Shaping an antibody against a MerR-type helix-turn-helix protein

The target was an HTH MerR-type domain-containing protein from Dehalococcoidia, possibly one domain of a longer chain. Its site was a largely helical surface mixing charged side chains with small nonpolar patches. The binder was an antibody Fv. Every structure and binding effect here was computed, and none should be taken as an experimental finding.

Target sequence: MPISIHGTMYYRTAEACQVAGISKNTFFRWLRCGRFDDVRTADRHGWRLFTEEDLRRLCDAAQEVTVMQKTASAVR

Starting antibody: VH: QVKLVQSGAEVKKPGASVKVSCKASGYEVQLLDIAWVRQAPGQGLEWIGEIFVPLITINYAQKFQGRATMTADTSTSTVYMELSSLRSEDTAVYYCARVNSGRKSLAVWGQGTTVTVSS VL: DIQMTQSPSSLSASVGDRVTITCQASQDISNYLNWYQQKPGKAPKLLIYYASTLYSGVPSRFSGSGSGTDYTFTISSLQPEDIATYYCQQFYKKPSTFGGGTKVEIK

Here is the predicted structure of the unmutated complex.
Amino acid sequence: MPISIHGTMYYRTAEACQVAGISKNTFFRWLRCGRFDDVRTADRHGWRLFTEEDLRRLCDAAQEVTVMQKTASAVR
Amino acid sequence: QVKLVQSGAEVKKPGASVKVSCKASGYEVQLLDIAWVRQAPGQGLEWIGEIFVPLITINYAQKFQGRATMTADTSTSTVYMELSSLRSEDTAVYYCARVNSGRKSLAVWGQGTTVTVSS
Amino acid sequence: DIQMTQSPSSLSASVGDRVTITCQASQDISNYLNWYQQKPGKAPKLLIYYASTLYSGVPSRFSGSGSGTDYTFTISSLQPEDIATYYCQQFYKKPSTFGGGTKVEIK
Repeated sequence: MPISIHGTMYYRTAEACQVAGISKNTFFRWLRCGRFDDVRTADRHGWRLFTEEDLRRLCDAAQEVTVMQKTASAVR
Repeated sequence: QVKLVQSGAEVKKPGASVKVSCKASGYEVQLLDIAWVRQAPGQGLEWIGEIFVPLITINYAQKFQGRATMTADTSTSTVYMELSSLRSEDTAVYYCARVNSGRKSLAVWGQGTTVTVSS
Repeated sequence: DIQMTQSPSSLSASVGDRVTITCQASQDISNYLNWYQQKPGKAPKLLIYYASTLYSGVPSRFSGSGSGTDYTFTISSLQPEDIATYYCQQFYKKPSTFGGGTKVEIK
């Protein structure tokens, strides 16, 4: 469920991954390998908060992986 | 083949509306961020707005607010832009383009749809 | 809205010449500045994003530089296939806006 903080909508990691159609494991792998630059906002407990712009970047990264996979299959 | 394929040319009278389609081939449309850009004959590029399909978040440039409507139909992998109350100055080629949010750029463009508004 | 002032509006140069196009934003756009090439009847092609990053497959004779409000696009050695109109675009704030374009021709 998205969270409003001072009028700005935020999404937690599980929600963001669900929107982008990826697993949390995939997300953390992407952080480690540099495919996705981490979000800049966290709650007071250190949990990630995604802005809508962060979601746009995540969905874009997920789409690029899907396109690469479909292209590789077509080439085989 | 990943690409954006747009609907065909349209001729309209002033006061009418036009609805241009942009079909995503090889993309998951439910993940897309699509911008619309137009170009009047002999003129430069003009941003109309964008739709972020995952959340259906739509942003229009102020000039088009109230006249432009963007929608998506995930079952047909298609995004639409409708422009109402057409005037002769709306004569242009209308492009859809995929927004790459990580790079903040438009690398993939549709072929363009010519809309002619004549009295 | 952020205004993008692109100059010159047109230019003619010889094959092999260095060509320079400038783009000035009405406010700081933090390098969120792209360059596109457009040939008649075709959709624009992305050449450069984030001020200086060359898009995949774009020849190295194309380059971009600048920061803040002032940005420059350069073709180091003009080729016949570079005849086109070039546009800058800021993607820093919504709505995104384009420069007026620069038509490049061969003498």

Antibody residues carry H: or L: for the heavy or light chain and are numbered sequentially along each, while target residues have no prefix. At the start, CDR-H1 lay near Q63, CDR-H2 between E52 and C59, and CDR-H3 by R56, R57 and D60. Each step modified the incumbent, the best design so far, and was compared with it.

In step 1, H:R98S left predicted affinity severely compromised. This CDR-H3 arginine had formed salt bridges with D60 and E64, and the serine variant could not be placed reliably on the target. A short, neutral side chain presumably could neither reach nor balance those acids.

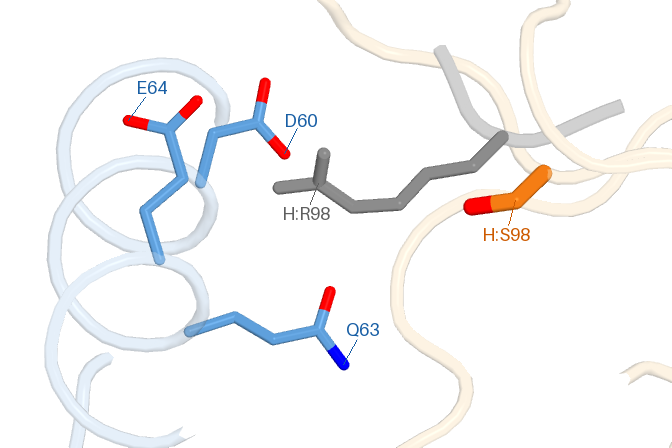
H:R98S with D60, Q63 and E64, showing the old side chain in gray, the new in orange and target residues in blue. Throughout, dashed lines are the polar contacts of just the one model drawn; the text goes by what most predictions agree on, which may be fewer bonds.

For step 2's H:R103L variant, predicted affinity stayed about level. Neither arginine nor leucine made lasting contact from this CDR-H3 position, which probably explained the indifference to charge. The incumbent stayed.

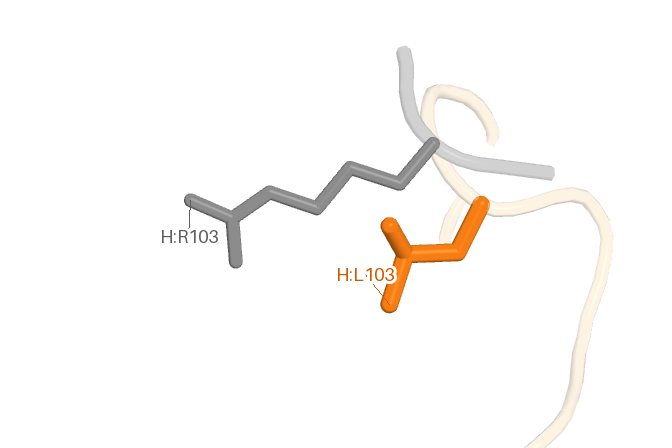
H:R103L, with no target residue near enough to draw.

In step 3, H:S101N seemed to enhance modelled affinity. Serine had rested against R56 and R57. Asparagine kept the R56 contact and gave up R57, while its backbone formed a hydrogen bond to D60. This variant became the incumbent.

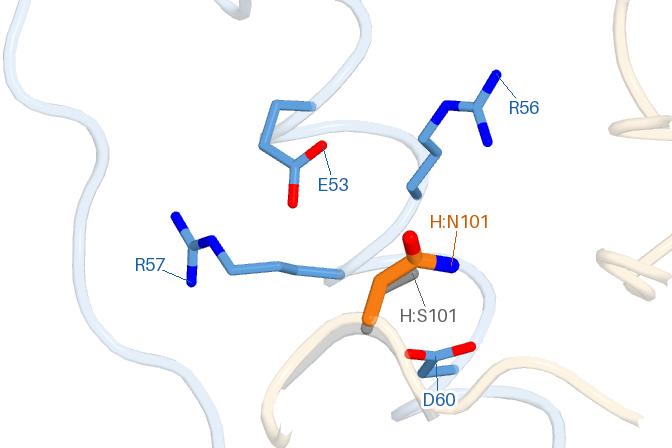
H:S101N with E53, R56, R57 and D60.

Step 4 combined H:G26Q, H:E28K and H:N101Y, and the predicted hold was much looser. Tyrosine kept the backbone bond to D60 and leaned on E53 and R56. In CDR-H1, however, position 26 lost its faint contacts, and position 28 lost both T66 and its backbone bond to Q63. Neighbors shifted too, with H:L31 leaving A20. The loop appeared unsettled, though no single substitution could be blamed.

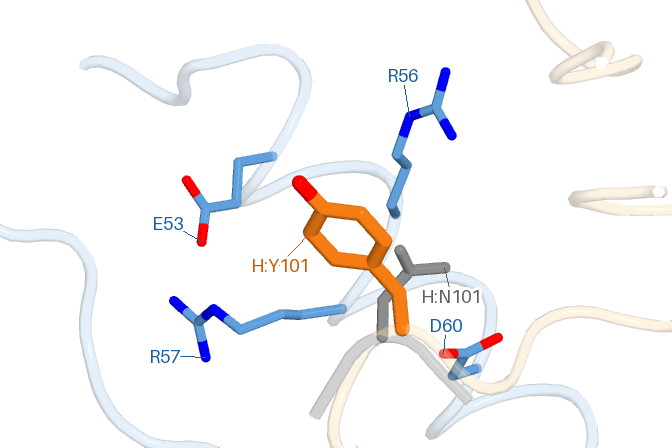
H:N101Y with E53, R56, R57 and D60.

Introduced in step 5, H:N101H impaired predicted binding. Histidine preserved the R56 contact and the backbone bond to D60, touched R57 and added a hydrogen bond to E53. These richer contacts did not explain the decline.

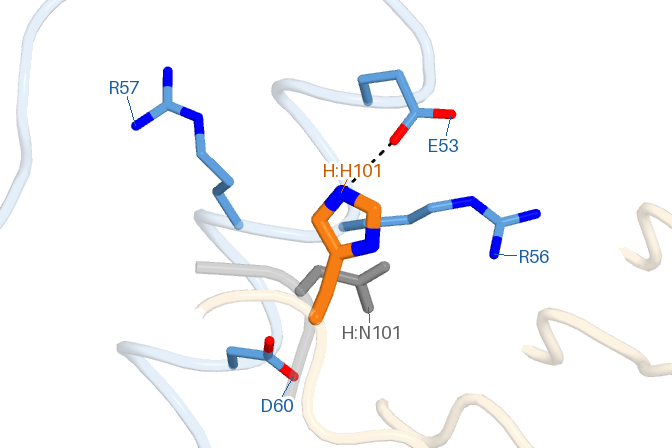
H:N101H with E53, R56, R57 and D60.

With H:L55F in step 6, computed affinity was badly compromised. The CDR-H2 leucine had nestled against Y11 and E52, and with phenylalanine no dependable binding arrangement emerged. Both are hydrophobic, so the larger, flat ring was probably the wrong shape.

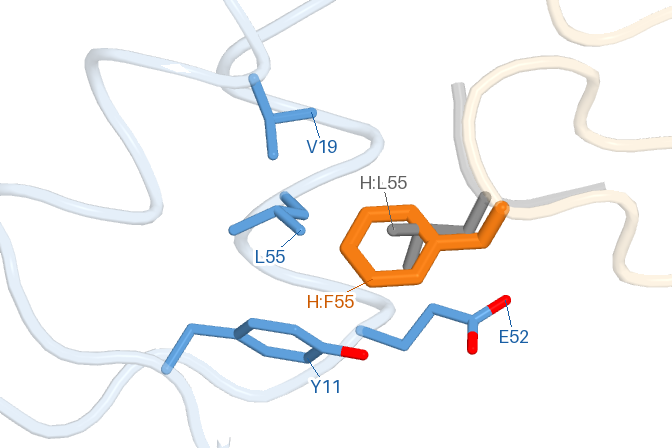
H:L55F laid onto the earlier design's pose, with Y11, V19, E52 and L55.

For step 7's H:G26R variant, predicted affinity fell sharply. Glycine had grazed Q63, V67 and K70, and arginine still brushed the latter two. The damage lay nearby, as framework residue H:V2 left V67 and H:E28 lost Q63 and T66. The loop may have needed glycine's backbone freedom, or the positive charge may have been unwelcome near K70.

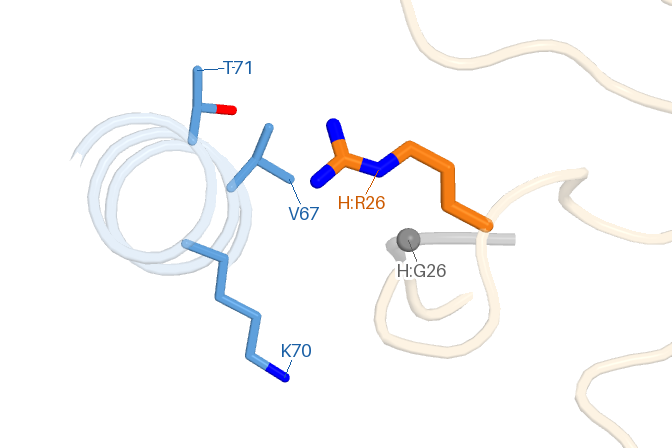
H:G26R with V67, K70 and T71.

In step 8, H:G26A, H:Y27W and H:F52Y together seemed to diminish modelled affinity greatly. H:Y27 had lain against Q63 and V67, and H:F52, in CDR-H2, across E52, L55, R56 and C59. Each substitution added bulk, and the complex became uncertain, leaving the culprit unidentified.

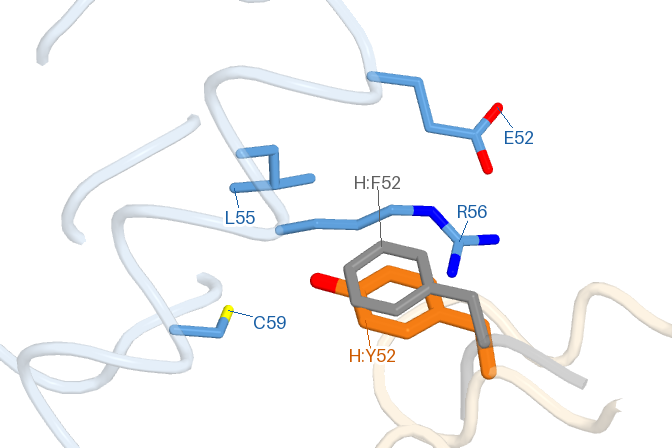
H:F52Y with E52, L55, R56 and C59.

Step 9 brought H:P54L, H:L55F and H:N101Y, with a far looser predicted hold. Proline had touched C59 and perhaps braced CDR-H2. No trustworthy arrangement remained, but H:L55F had done as much alone, so little could be learned about the other two.

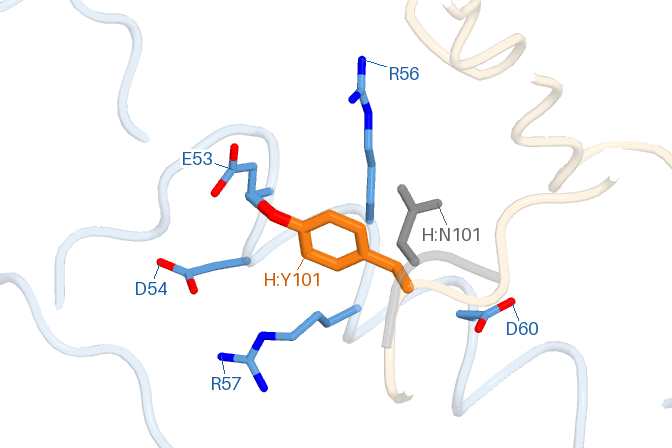
H:N101Y with E53, D54, R56, R57 and D60.

Introduced together in step 10, H:L32F, H:E50Y and H:F52I severely impaired predicted binding. They replaced a leucine against Q63, a glutamate paired with R56 and the broadly engaged phenylalanine. The antibody found no well-defined position, plausibly because R56 lost a countercharge and a neighboring ring at once.

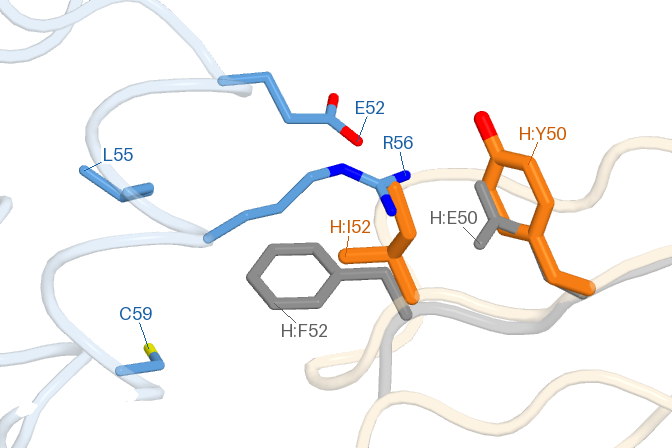
H:F52I and H:E50Y laid onto the earlier design's pose, with E52, L55, R56 and C59.

H:F52L, alone in step 11, left predicted affinity heavily compromised, again without a credible complex. Hydrophobicity was apparently not enough. A flat ring can cover L55 and C59 along with the aliphatic stems of E52 and R56, a span leucine probably could not match.

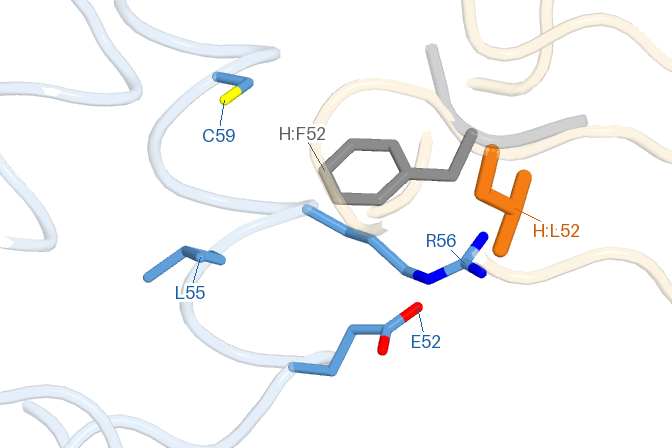
H:F52L laid onto the earlier design's pose, with E52, L55, R56 and C59.

For step 12's H:L31I variant, computed affinity fell. This CDR-H1 leucine had sat among A20, C59, A62 and Q63, whereas isoleucine held none of them steadily. H:Y27 and H:E28 also let go of Q63, although H:Y27 reached K70 and H:L32 reached C59. Branching closer to the backbone seemed to spoil the fit.

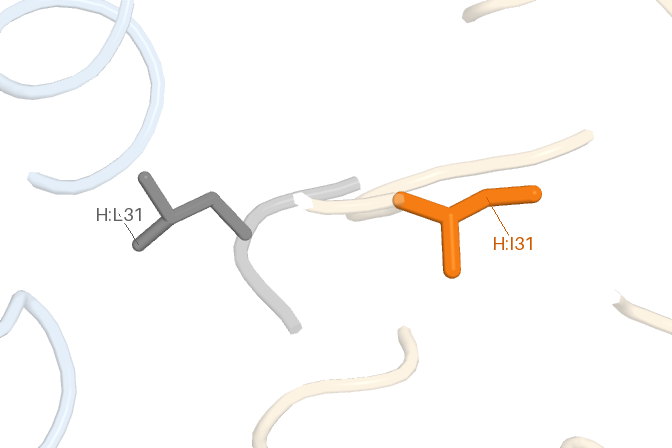
H:L31I, with the old binder laid onto the new pose and no target residue near enough to draw.

In step 13, H:F52Y, H:L55N and H:N59S seemed to diminish predicted affinity drastically, and the binding arrangement was unresolved. H:N59 had only skimmed R56, so suspicion fell on making the two hydrophobic contact residues more polar, though neither change was isolated.

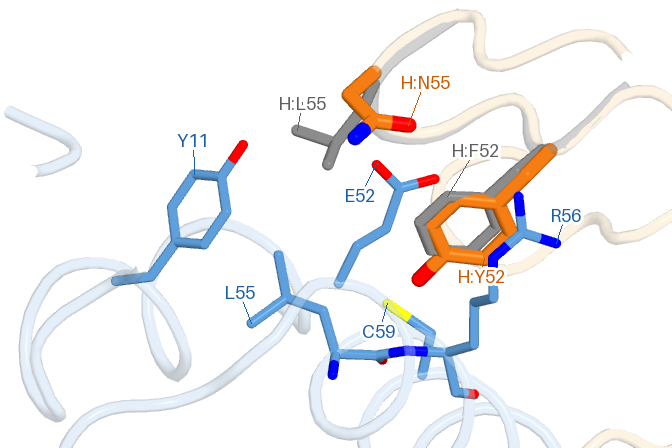
H:F52Y and H:L55N laid onto the earlier design's pose, with Y11, E52, L55, R56 and C59.

Step 14 made H:N101A, and the modelled hold was neither clearly tighter nor looser. Alanine rested on R56 and R57 without the backbone bond to D60. Since histidine had kept that bond and fared worse, the bond alone could not explain this position's preferences. Asparagine was retained.

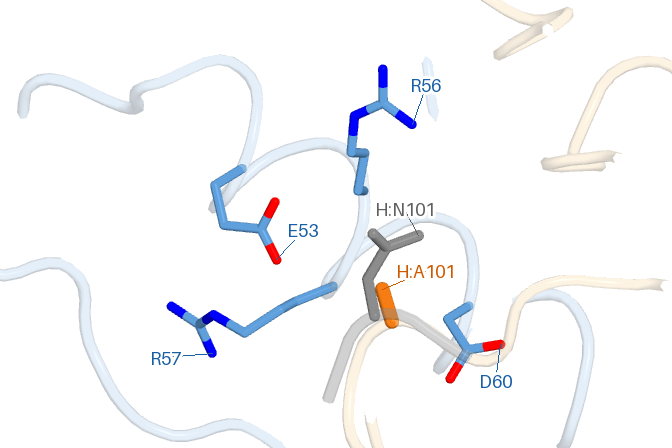
H:N101A with E53, R56, R57 and D60.

Introduced in step 15, H:G102T improved predicted binding. The CDR-H3 glycine had bonded to D60 through its backbone. Threonine kept that bond and added another from its side chain, a hydroxyl being a natural partner for a carboxylate. That probably accounted for the gain, and this variant became the incumbent.

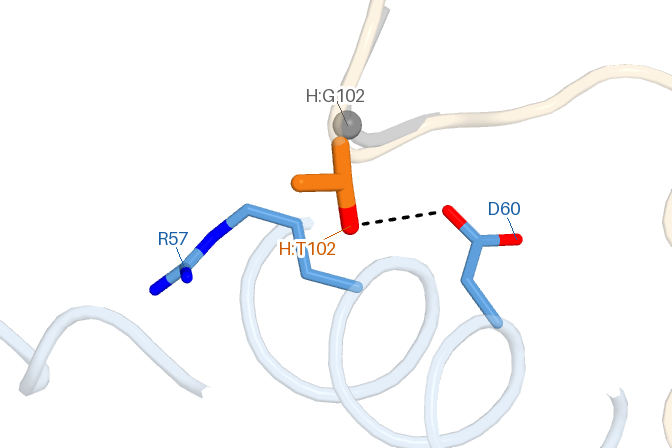
H:G102T with R57 and D60.

With H:G26T, H:Y27S and H:L32S in step 16, predicted affinity was compromised. H:S32 hydrogen-bonded to Q63 where leucine had simply touched it, and H:E28 gained a salt bridge with K70. But position 27 lost Q63 and V67, H:E28 lost its backbone bond to Q63, and H:L31 slipped off A20 and C59. The new polar contacts apparently did not repay those losses.

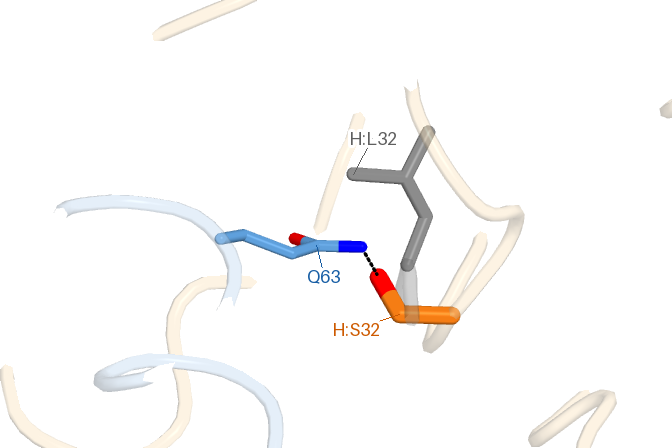
H:L32S with Q63.

For step 17's variant, carrying H:G26R, H:E50D and H:F52Y, computed affinity fell steeply and no reliable complex formed. Aspartate might have been too short to preserve glutamate's bridge to R56, but H:G26R had already been very costly alone, so that remained conjecture.

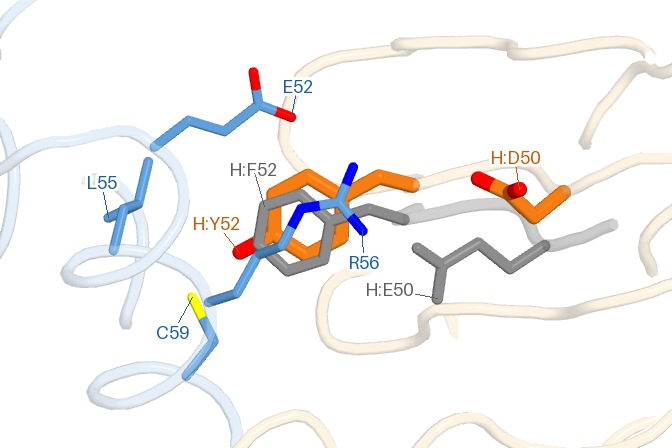
H:F52Y and H:E50D with E52, L55, R56 and C59.

In step 18, H:E28D, H:D33A and H:T57S together seemed to enhance predicted affinity. H:D28 kept the backbone bond to Q63 but left T66, and H:S57 kept the hydrogen bond to E52 with less surface contact. H:A33 gave up a salt bridge and only grazed R56. Meanwhile H:L32 left Q63, and H:N101 gained hydrogen bonds to R56 and D60. Shorter side chains may have let CDR-H3 settle more closely, though none could take individual credit. All three were kept.

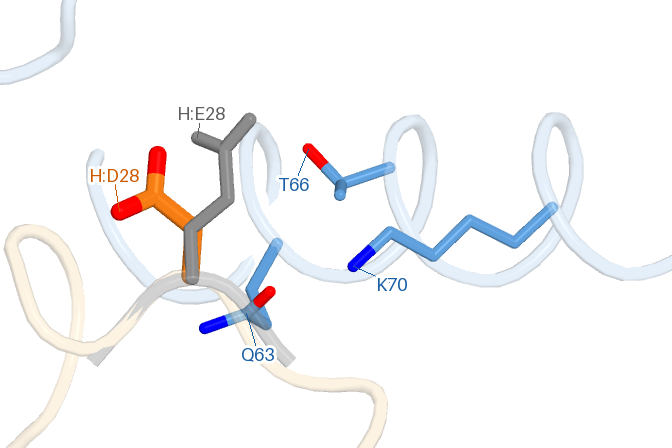
H:E28D with Q63, T66 and K70.

That variant was the best overall, carrying H:E28D, H:D33A, H:T57S, H:S101N and H:G102T. It was predicted to bind far better than the start, with a confidently modelled interface.

Final antibody: VH: QVKLVQSGAEVKKPGASVKVSCKASGYDVQLLAIAWVRQAPGQGLEWIGEIFVPLISINYAQKFQGRATMTADTSTSTVYMELSSLRSEDTAVYYCARVNNTRKSLAVWGQGTTVTVSS VL: DIQMTQSPSSLSASVGDRVTITCQASQDISNYLNWYQQKPGKAPKLLIYYASTLYSGVPSRFSGSGSGTDYTFTISSLQPEDIATYYCQQFYKKPSTFGGGTKVEIK

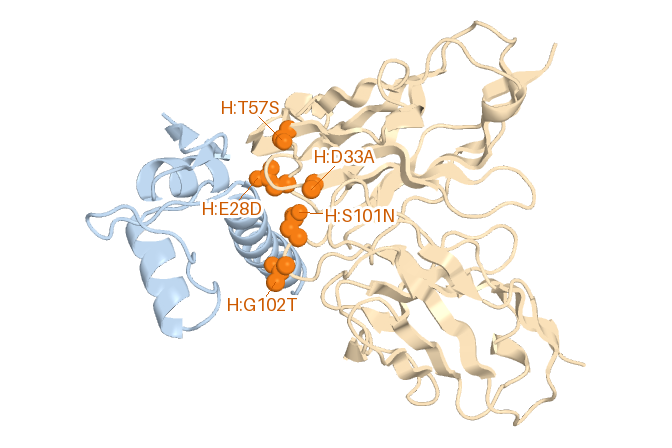
The whole final complex, with the target pale blue, the binder pale orange and side chains differing from the start as orange spheres.

The predictions favored precisely shaped hydrophobic contacts: leucine at H:31 among A20, C59, A62 and Q63, phenylalanine at H:52 over L55 and C59, and leucine at H:55 beside Y11. Around D60 they favored arginine at H:98, a compact residue such as asparagine at H:101, and threonine at H:102, although only its backbone bond persisted in the final model. R56 kept H:E50 as its countercharge, E52 accepted a hydroxyl at H:57, and Q63 was held by H:Y27 and the backbone of H:D28. The light chain contributed L:K94, paired with E53 but close to the like charge of R56.

The predictions argued against replacing H:G26, removing the charge at H:98, putting a ring at H:101, or swapping the key hydrophobic residues even for close relatives. On this target, they rewarded keeping those shapes intact while refining the polar contacts around D60.